# Designing a minibinder against stonustoxin subunit beta-like

The target is stonustoxin subunit beta-like from Euteleosteomorpha, possibly a single domain of it.

Target sequence: MLMKLYFFLPSDAHELILDPNTAHKNLCLSEENRKVTWGEEKQSYRRHPERFDQCPQVLCEQSLDGCCYWEVEVTEPFNIGVTYKPTRRSGDVDDCKLGCNDKSWSLICSDEGCYTLHCSQRVNVSSLCQRSSRVGVYLDWPAGSLSFYRVLSSNWVHLHTFRTTFSEPLYPAVELRTHSSALFC

Starting binder: QEVVELEVDLDDDDEDTFEKIKEKIKKAAEEIIKRLGKNPIKRRLMEFQEQQQMEEIEEHRRRRRRR

Folding the sequences together gives this model.
Amino acid sequence: MLMKLYFFLPSDAHELILDPNTAHKNLCLSEENRKVTWGEEKQSYRRHPERFDQCPQVLCEQSLDGCCYWEVEVTEPFNIGVTYKPTRRSGDVDDCKLGCNDKSWSLICSDEGCYTLHCSQRVNVSSLCQRSSRVGVYLDWPAGSLSFYRVLSSNWVHLHTFRTTFSEPLYPAVELRTHSSALFC
Amino acid sequence: QEVVELEVDLDDDDEDTFEKIKEKIKKAAEEIIKRLGKNPIKRRLMEFQEQQQMEEIEEHRRRRRRR
Repeated sequence: MLMKLYFFLPSDAHELILDPNTAHKNLCLSEENRKVTWGEEKQSYRRHPERFDQCPQVLCEQSLDGCCYWEVEVTEPFNIGVTYKPTRRSGDVDDCKLGCNDKSWSLICSDEGCYTLHCSQRVNVSSLCQRSSRVGVYLDWPAGSLSFYRVLSSNWVHLHTFRTTFSEPLYPAVELRTHSSALFC
Repeated sequence: QEVVELEVDLDDDDEDTFEKIKEKIKKAAEEIIKRLGKNPIKRRLMEFQEQQQMEEIEEHRRRRRRR
């Protein structure tokens, strides 16, 4: 039996960077907009139509519609994932919250454990066992799959795969709480 | 999205053939990594894909042995 194996080349393997125009005012960006941290003192961001005003979230500048892989160094509690371009940025409602609507998919981890979230539906997954961890995310947009991995040096431990049909480009996104951070590697 | 295709023959279930398949996968990944230069995340993507391909081949082997 002949079997075909495929390696996807990262033709646009690019550093993902966070969009400061979308960042909630408690979210501080650093390291050339690759790192986001929760700050107790609010940032003096200008008013912007794309800024989240109640949800402590930020989006990457890049949208993705191919086979993409990225890694995030995270400190709990965090919510990381992808979303179609949100049209609603105001309020503390499900339409704005990462993973709480039909336009977003995410992984949430805290000291109470880890789960994935889509349409506010939880699927429990293995805990990261450490407050600071590295998570790998693999998007196969054409195939309709999004997978999360815990990364240990050069070992990938599968956490979850979402399978769906994507209809729009996806933006990587982060939601943070007090004492948390995310660094796009 | 550029794709590199590798074809392997799974009809032979002996250990020497299986090891040759794994070596073929490893060499393909190494050649692609050389083309990618020093970008760390591109390298990690290829290492990730190499691991996924190895696991798929092992899964096929286990299925055949269970039959």

All structures and binding effects here are computed predictions, not laboratory measurements.

## Step 1

Problem: What does Q53N do in the binder's second helix?

Solution: It comes out far ahead in the prediction and becomes the parent. Asparagine keeps the hydrogen bond to the backbone of target Y6 and the contact with L5, but leaves F7. Binder M46 also shifts from target F7 to L9. The shorter amide may fit better against the target strand, though the contacts alone do not explain so large a gain.

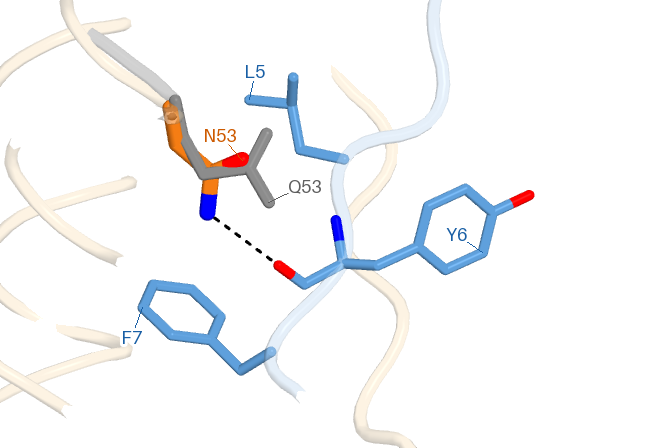
Q53N beside target L5, Y6 and F7, with the old side chain gray, the new one orange and target residues blue. Here and below, any dashes link polar atoms that lie close in one sampled model; some don't hold up in repeat predictions, and the text doesn't count them.

## Step 2

Problem: How does E7R fare in the binder's strand?

Solution: The prediction is essentially unchanged, so the parent stays. Glutamate only grazes the target, whereas arginine lies against target K4, bringing positive charges together. Binder E5 loses its salt bridge to that lysine, at no apparent net cost.

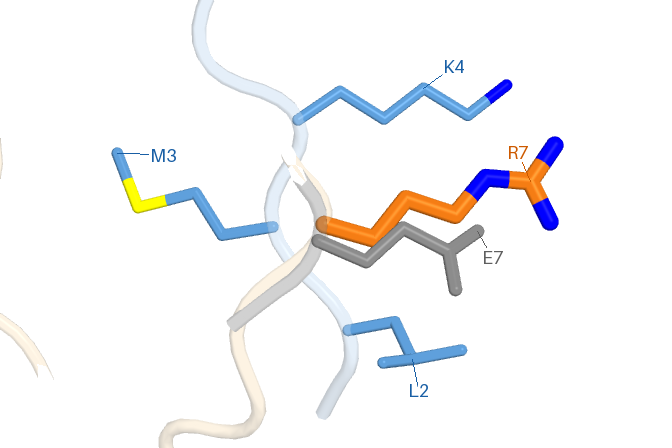
E7R with target L2, M3 and K4.

## Step 3

Problem: What follows from combining V8T, M46R and E56K?

Solution: The design falls far behind in the prediction and is dropped. No reliable bound arrangement emerges. In the parent, binder V8 and E56 contact target M3 and L5, and binder M46 contacts target L9. Extra polarity or positive charge may suit these nonpolar surfaces poorly, but no single mutation can be blamed.

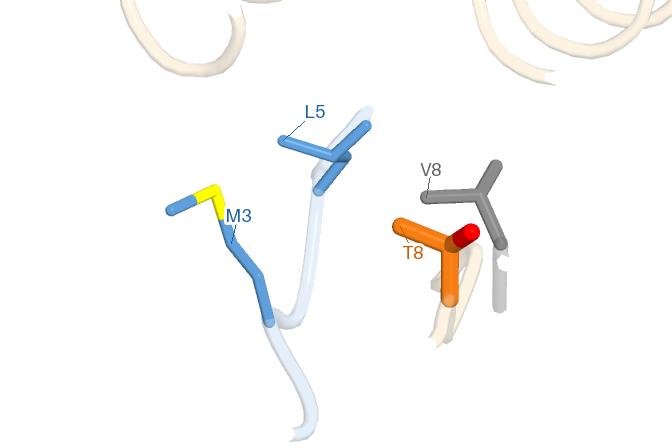
V8T with target M3 and L5.

## Step 4

Problem: Does D9E, near the end of the binder's strand, matter?

Solution: Predicted binding holds steady, and the parent is retained. Both acids rest against target L2, so the extra methylene seems to add little.

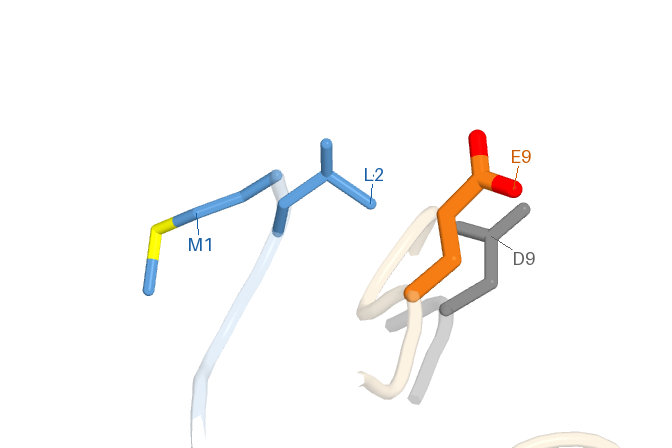
D9E with target M1 and L2.

## Step 5

Problem: What happens with E56D in the second helix?

Solution: The modelled interface is about as good as before, and the parent stands. Glutamate lies against target M3 and L5, while the shorter aspartate hardly reaches them, suggesting that this packing is dispensable.

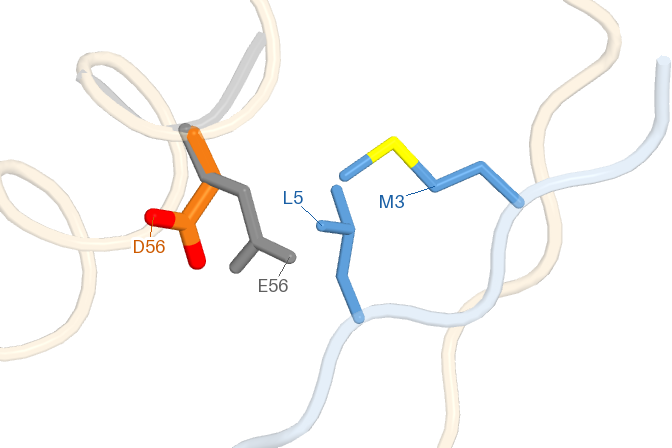
E56D with target M3 and L5.

## Step 6

Problem: How do Q1R, V4T and L45G perform together?

Solution: They finish level with the parent in the prediction and are not kept. Binder R1 loses glutamine's contacts with target L9 and C67. Binder T4 gives up packing against target L9 but preserves the backbone pairing with F7. Glycine at binder position 45 surrenders nearly all of leucine's contact with target P10, Y69 and Y138. The contacts do not explain why these losses cost so little.

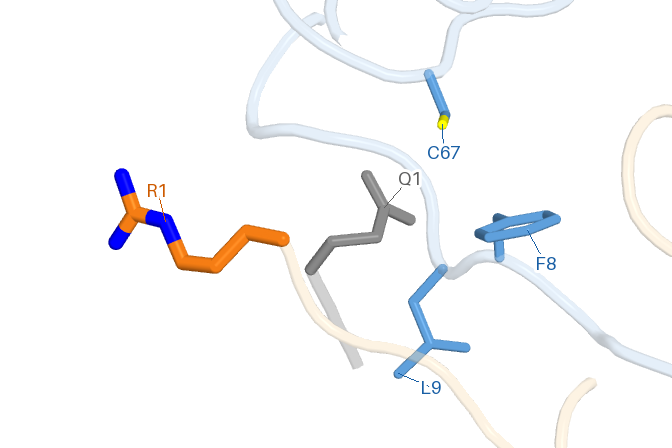
Q1R with target F8, L9 and C67.

## Step 7

Problem: What is the effect of F48R in the second helix?

Solution: The binder is predicted to bind much more weakly, and the mutation is discarded. Phenylalanine nestles among target Y69, Y138, Y149 and W156. Arginine loses these partners and ends up near the like-charged target R163, while binder R44 loses its salt bridge to target E71. The aromatic cluster probably needs a hydrophobic ring to anchor the helix.

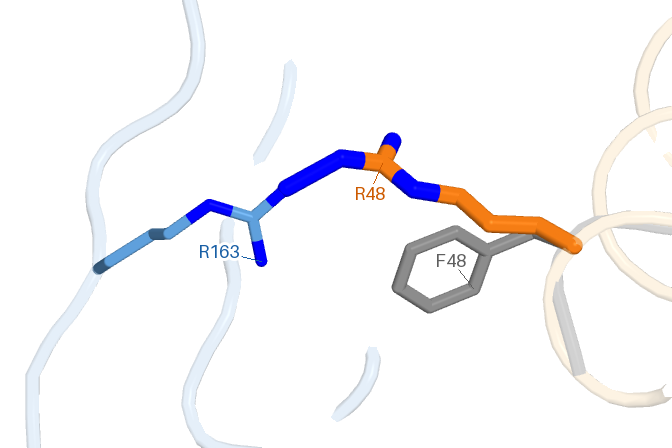
F48R with target R163, the old binder overlaid on the new pose.

## Step 8

Problem: How does the model respond to Q52E in the same helix?

Solution: The modelled interface deteriorates, so the parent stays. Either side chain only brushes target Y149, but binder F48 loses contact with target Y69, and binder K42 gains one with target D12. A charge beside the aromatic cluster may unsettle it, although the direct contacts offer little evidence.

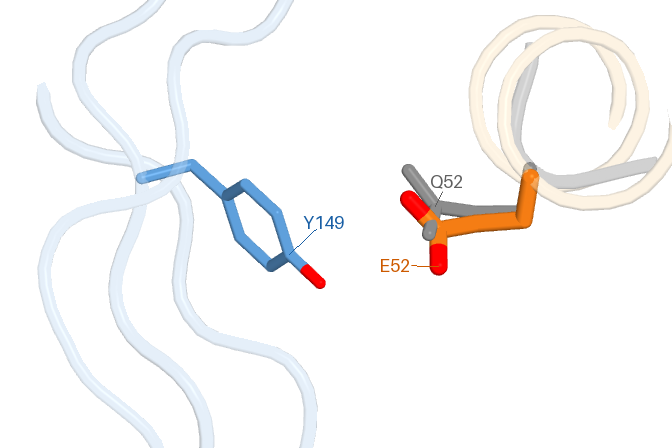
Q52E with target Y149.

## Step 9

Problem: Where do L6A, D9M and M46L together leave the design?

Solution: It comes out far behind in the prediction and is set aside. The model cannot place the binder with confidence. In the parent, binder L6 pairs its backbone with target L5, while binder D9 and M46 touch target L2 and L9, respectively. Alanine might leave the strand poorly supported, but the three effects cannot be separated.

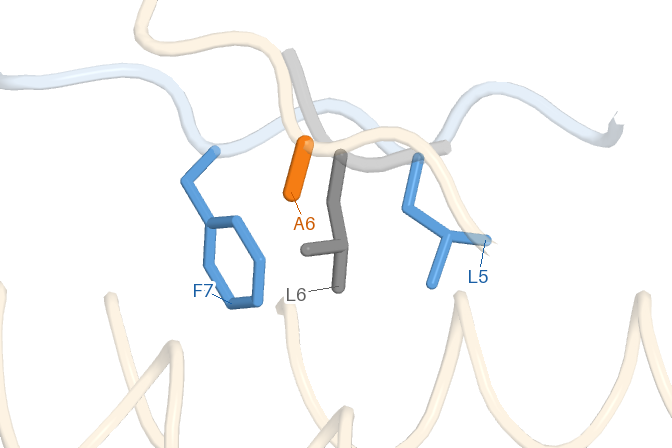
L6A with target L5 and F7.

## Step 10

Problem: What about L6V, I41S and M46V together?

Solution: This design is predicted to bind more tightly and becomes the parent. Binder V6 keeps the backbone pairing with target L5 and adds contact with F7. Binder V46 meets target F7 where methionine met L9, and binder E50 also reaches that ring. Serine at binder position 41 loses isoleucine's contacts with target Y69 and E71. Closer packing around target F7 and valine's preference for strands could help, but the credit belongs to the set.

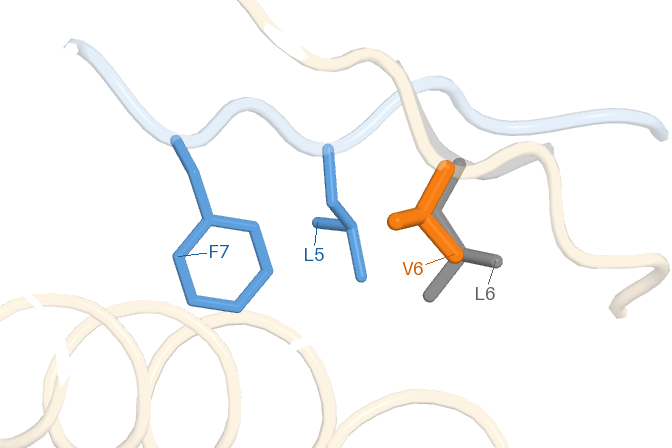
L6V with target L5 and F7.

## Step 11

Problem: What does H60E change late in the second helix?

Solution: Little changes in the prediction, and it is not adopted. Histidine touches target M1, and glutamate reaches both M1 and M3. Neither methionine offers the acid a charged side chain to pair with, which may limit the benefit.

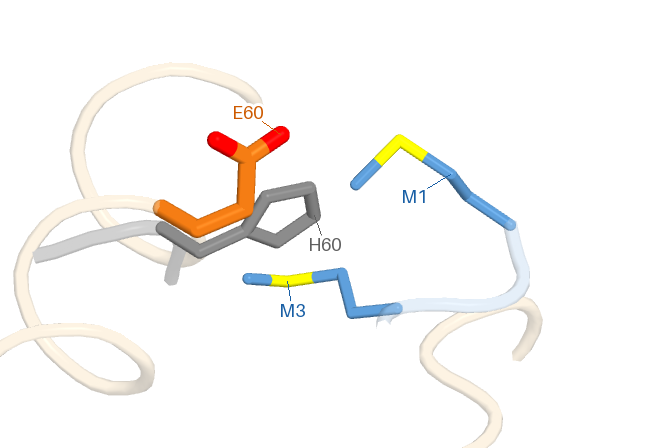
H60E with target M1 and M3.

## Step 12

Problem: How does K42A affect the start of the second helix?

Solution: The design draws level in the prediction, leaving the parent in place. Lysine's contact with target P10 disappears, and alanine only skims target A13. Binder N39 gains a hydrogen bond to that residue's backbone, and binder R44 meets target Y69, perhaps compensating.

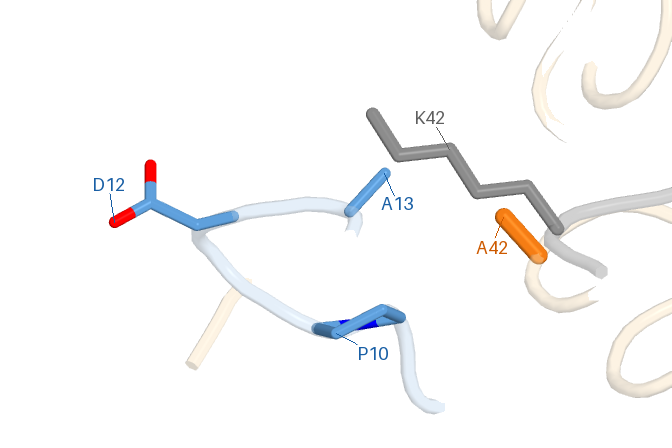
K42A with target P10, D12 and A13.

## Step 13

Problem: What comes of Q1Y, E2Y and I57V together?

Solution: Predicted binding is much the same, so none is carried forward. Binder Y1 trades glutamine's hydrogen bonds to the backbone of target L9 and C67 for contact with F8. Binder Y2 keeps the backbone pairing with target L9 and adds contact with P10. Valine at binder position 57 touches target L5, as isoleucine does. New packing may simply offset lost hydrogen bonds.

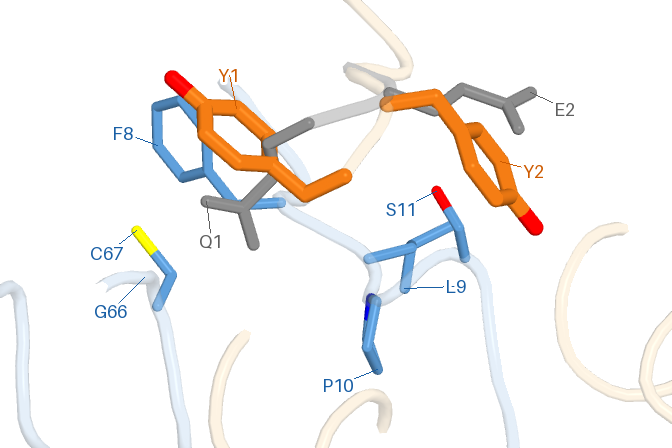
Q1Y and E2Y with target F8, L9, P10 and C67.

## Step 14

Problem: What does D9W do at the end of the strand?

Solution: The modelled interface neither improves nor deteriorates appreciably, and the parent remains. Tryptophan extends aspartate's contact with target L2 to M1. Binder E5 exchanges its salt bridge to target K4 for a hydrogen bond to Y6. As with D9E, side-chain size seems to matter little here.

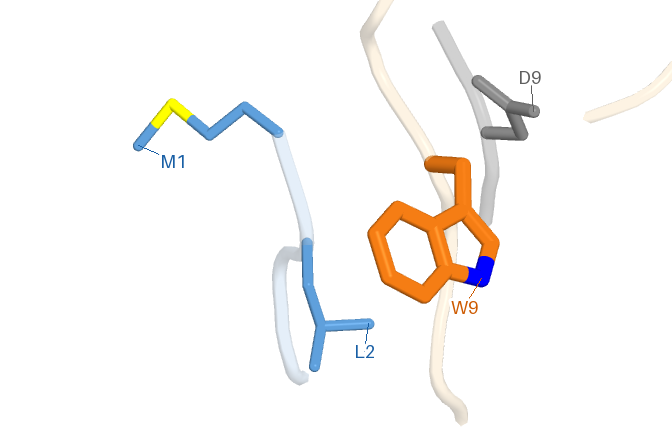
D9W with target M1 and L2.

## Step 15

Problem: How does L45M fare in the second helix?

Solution: The modelled interface improves greatly, making this the new parent. Leucine contacts target P10 and Y69; methionine keeps both and also reaches F8 and C68. Its flexible, unbranched chain probably fills a recess that leucine cannot. A modest contribution from leucine would also fit the tolerance of glycine in step 6.

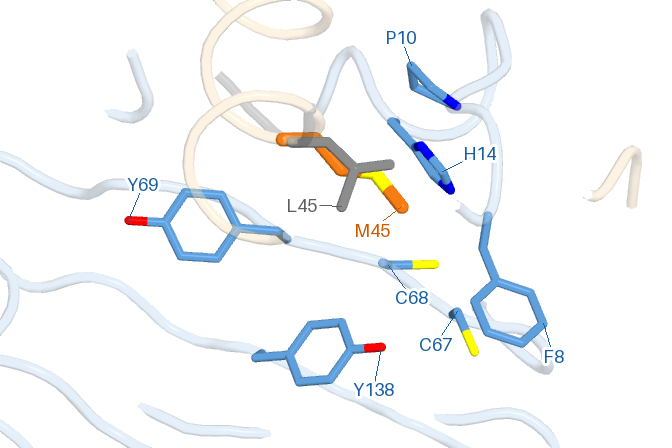
L45M with target F8, P10, C68 and Y69.

## Step 16

Problem: What does L10M do in the loop after the binder's strand?

Solution: It ties with the parent in the prediction and is not kept. Both residues pair their backbone with target M1 and lie against M3, so either hydrophobic side chain appears adequate.

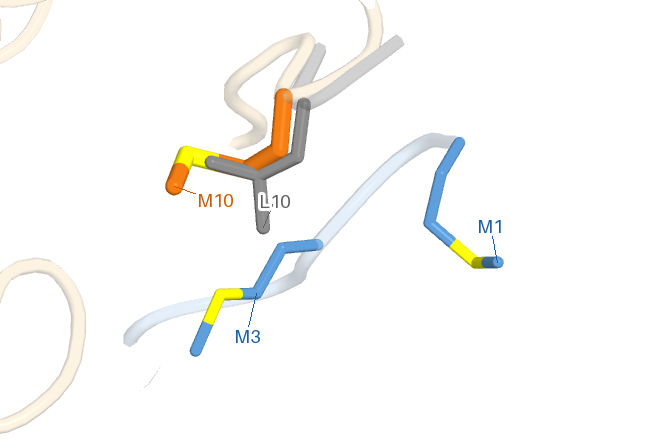
L10M with target M1 and M3.

## Step 17

Problem: What results from D9E with K20A and A28E in the first helix?

Solution: The prediction hardly moves, and the parent is retained. Binder E9 leaves target L2 and only grazes M1. Binder position 20 has no lasting target contact either way. Binder E28 reaches target F7 more fully than alanine does, but an acid may gain little against a nonpolar ring.

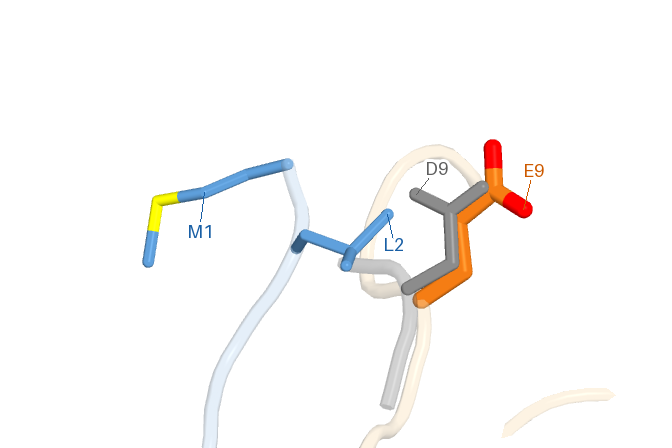
D9E with target M1 and L2.

## What the predictions favor

The best design comes from step 15 and carries L6V, I41S, L45M, M46V and Q53N. It is predicted to bind much more tightly than the starting binder.

Final binder: QEVVEVEVDLDDDDEDTFEKIKEKIKKAAEEIIKRLGKNPSKRRMVEFQEQQNMEEIEEHRRRRRRR

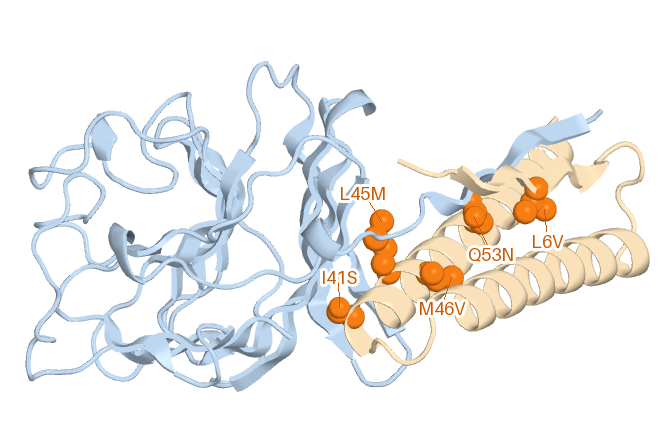
The final complex, with the target pale blue, the binder pale orange and side chains that differ from the start as orange spheres.

The predictions favor a binder strand whose positions 2, 4, 6, 8 and 10 pair through the backbone with target L9, F7, L5, M3 and M1. Nonpolar side chains cover this stretch: binder V8, I25 and I57 meet target L5, while binder V6, A29, I32 and V46 surround target F7.

On the binder's second helix, the best-supported choices are a short amide at 53 to hydrogen-bond with the backbone of target Y6, flexible methionine at 45 to reach target F8 and C68, and phenylalanine at 48 for the target's aromatic cluster. Binder R44 adds a salt bridge to target E71.

Binder positions 7, 9, 10, 42, 56 and 60 tolerate the single mutations tried, without predicted gain. Avoid arginine at 48 and glutamate at 52, and be wary of the combinations V8T/M46R/E56K and L6A/D9M/M46L, whose individual effects remain unresolved.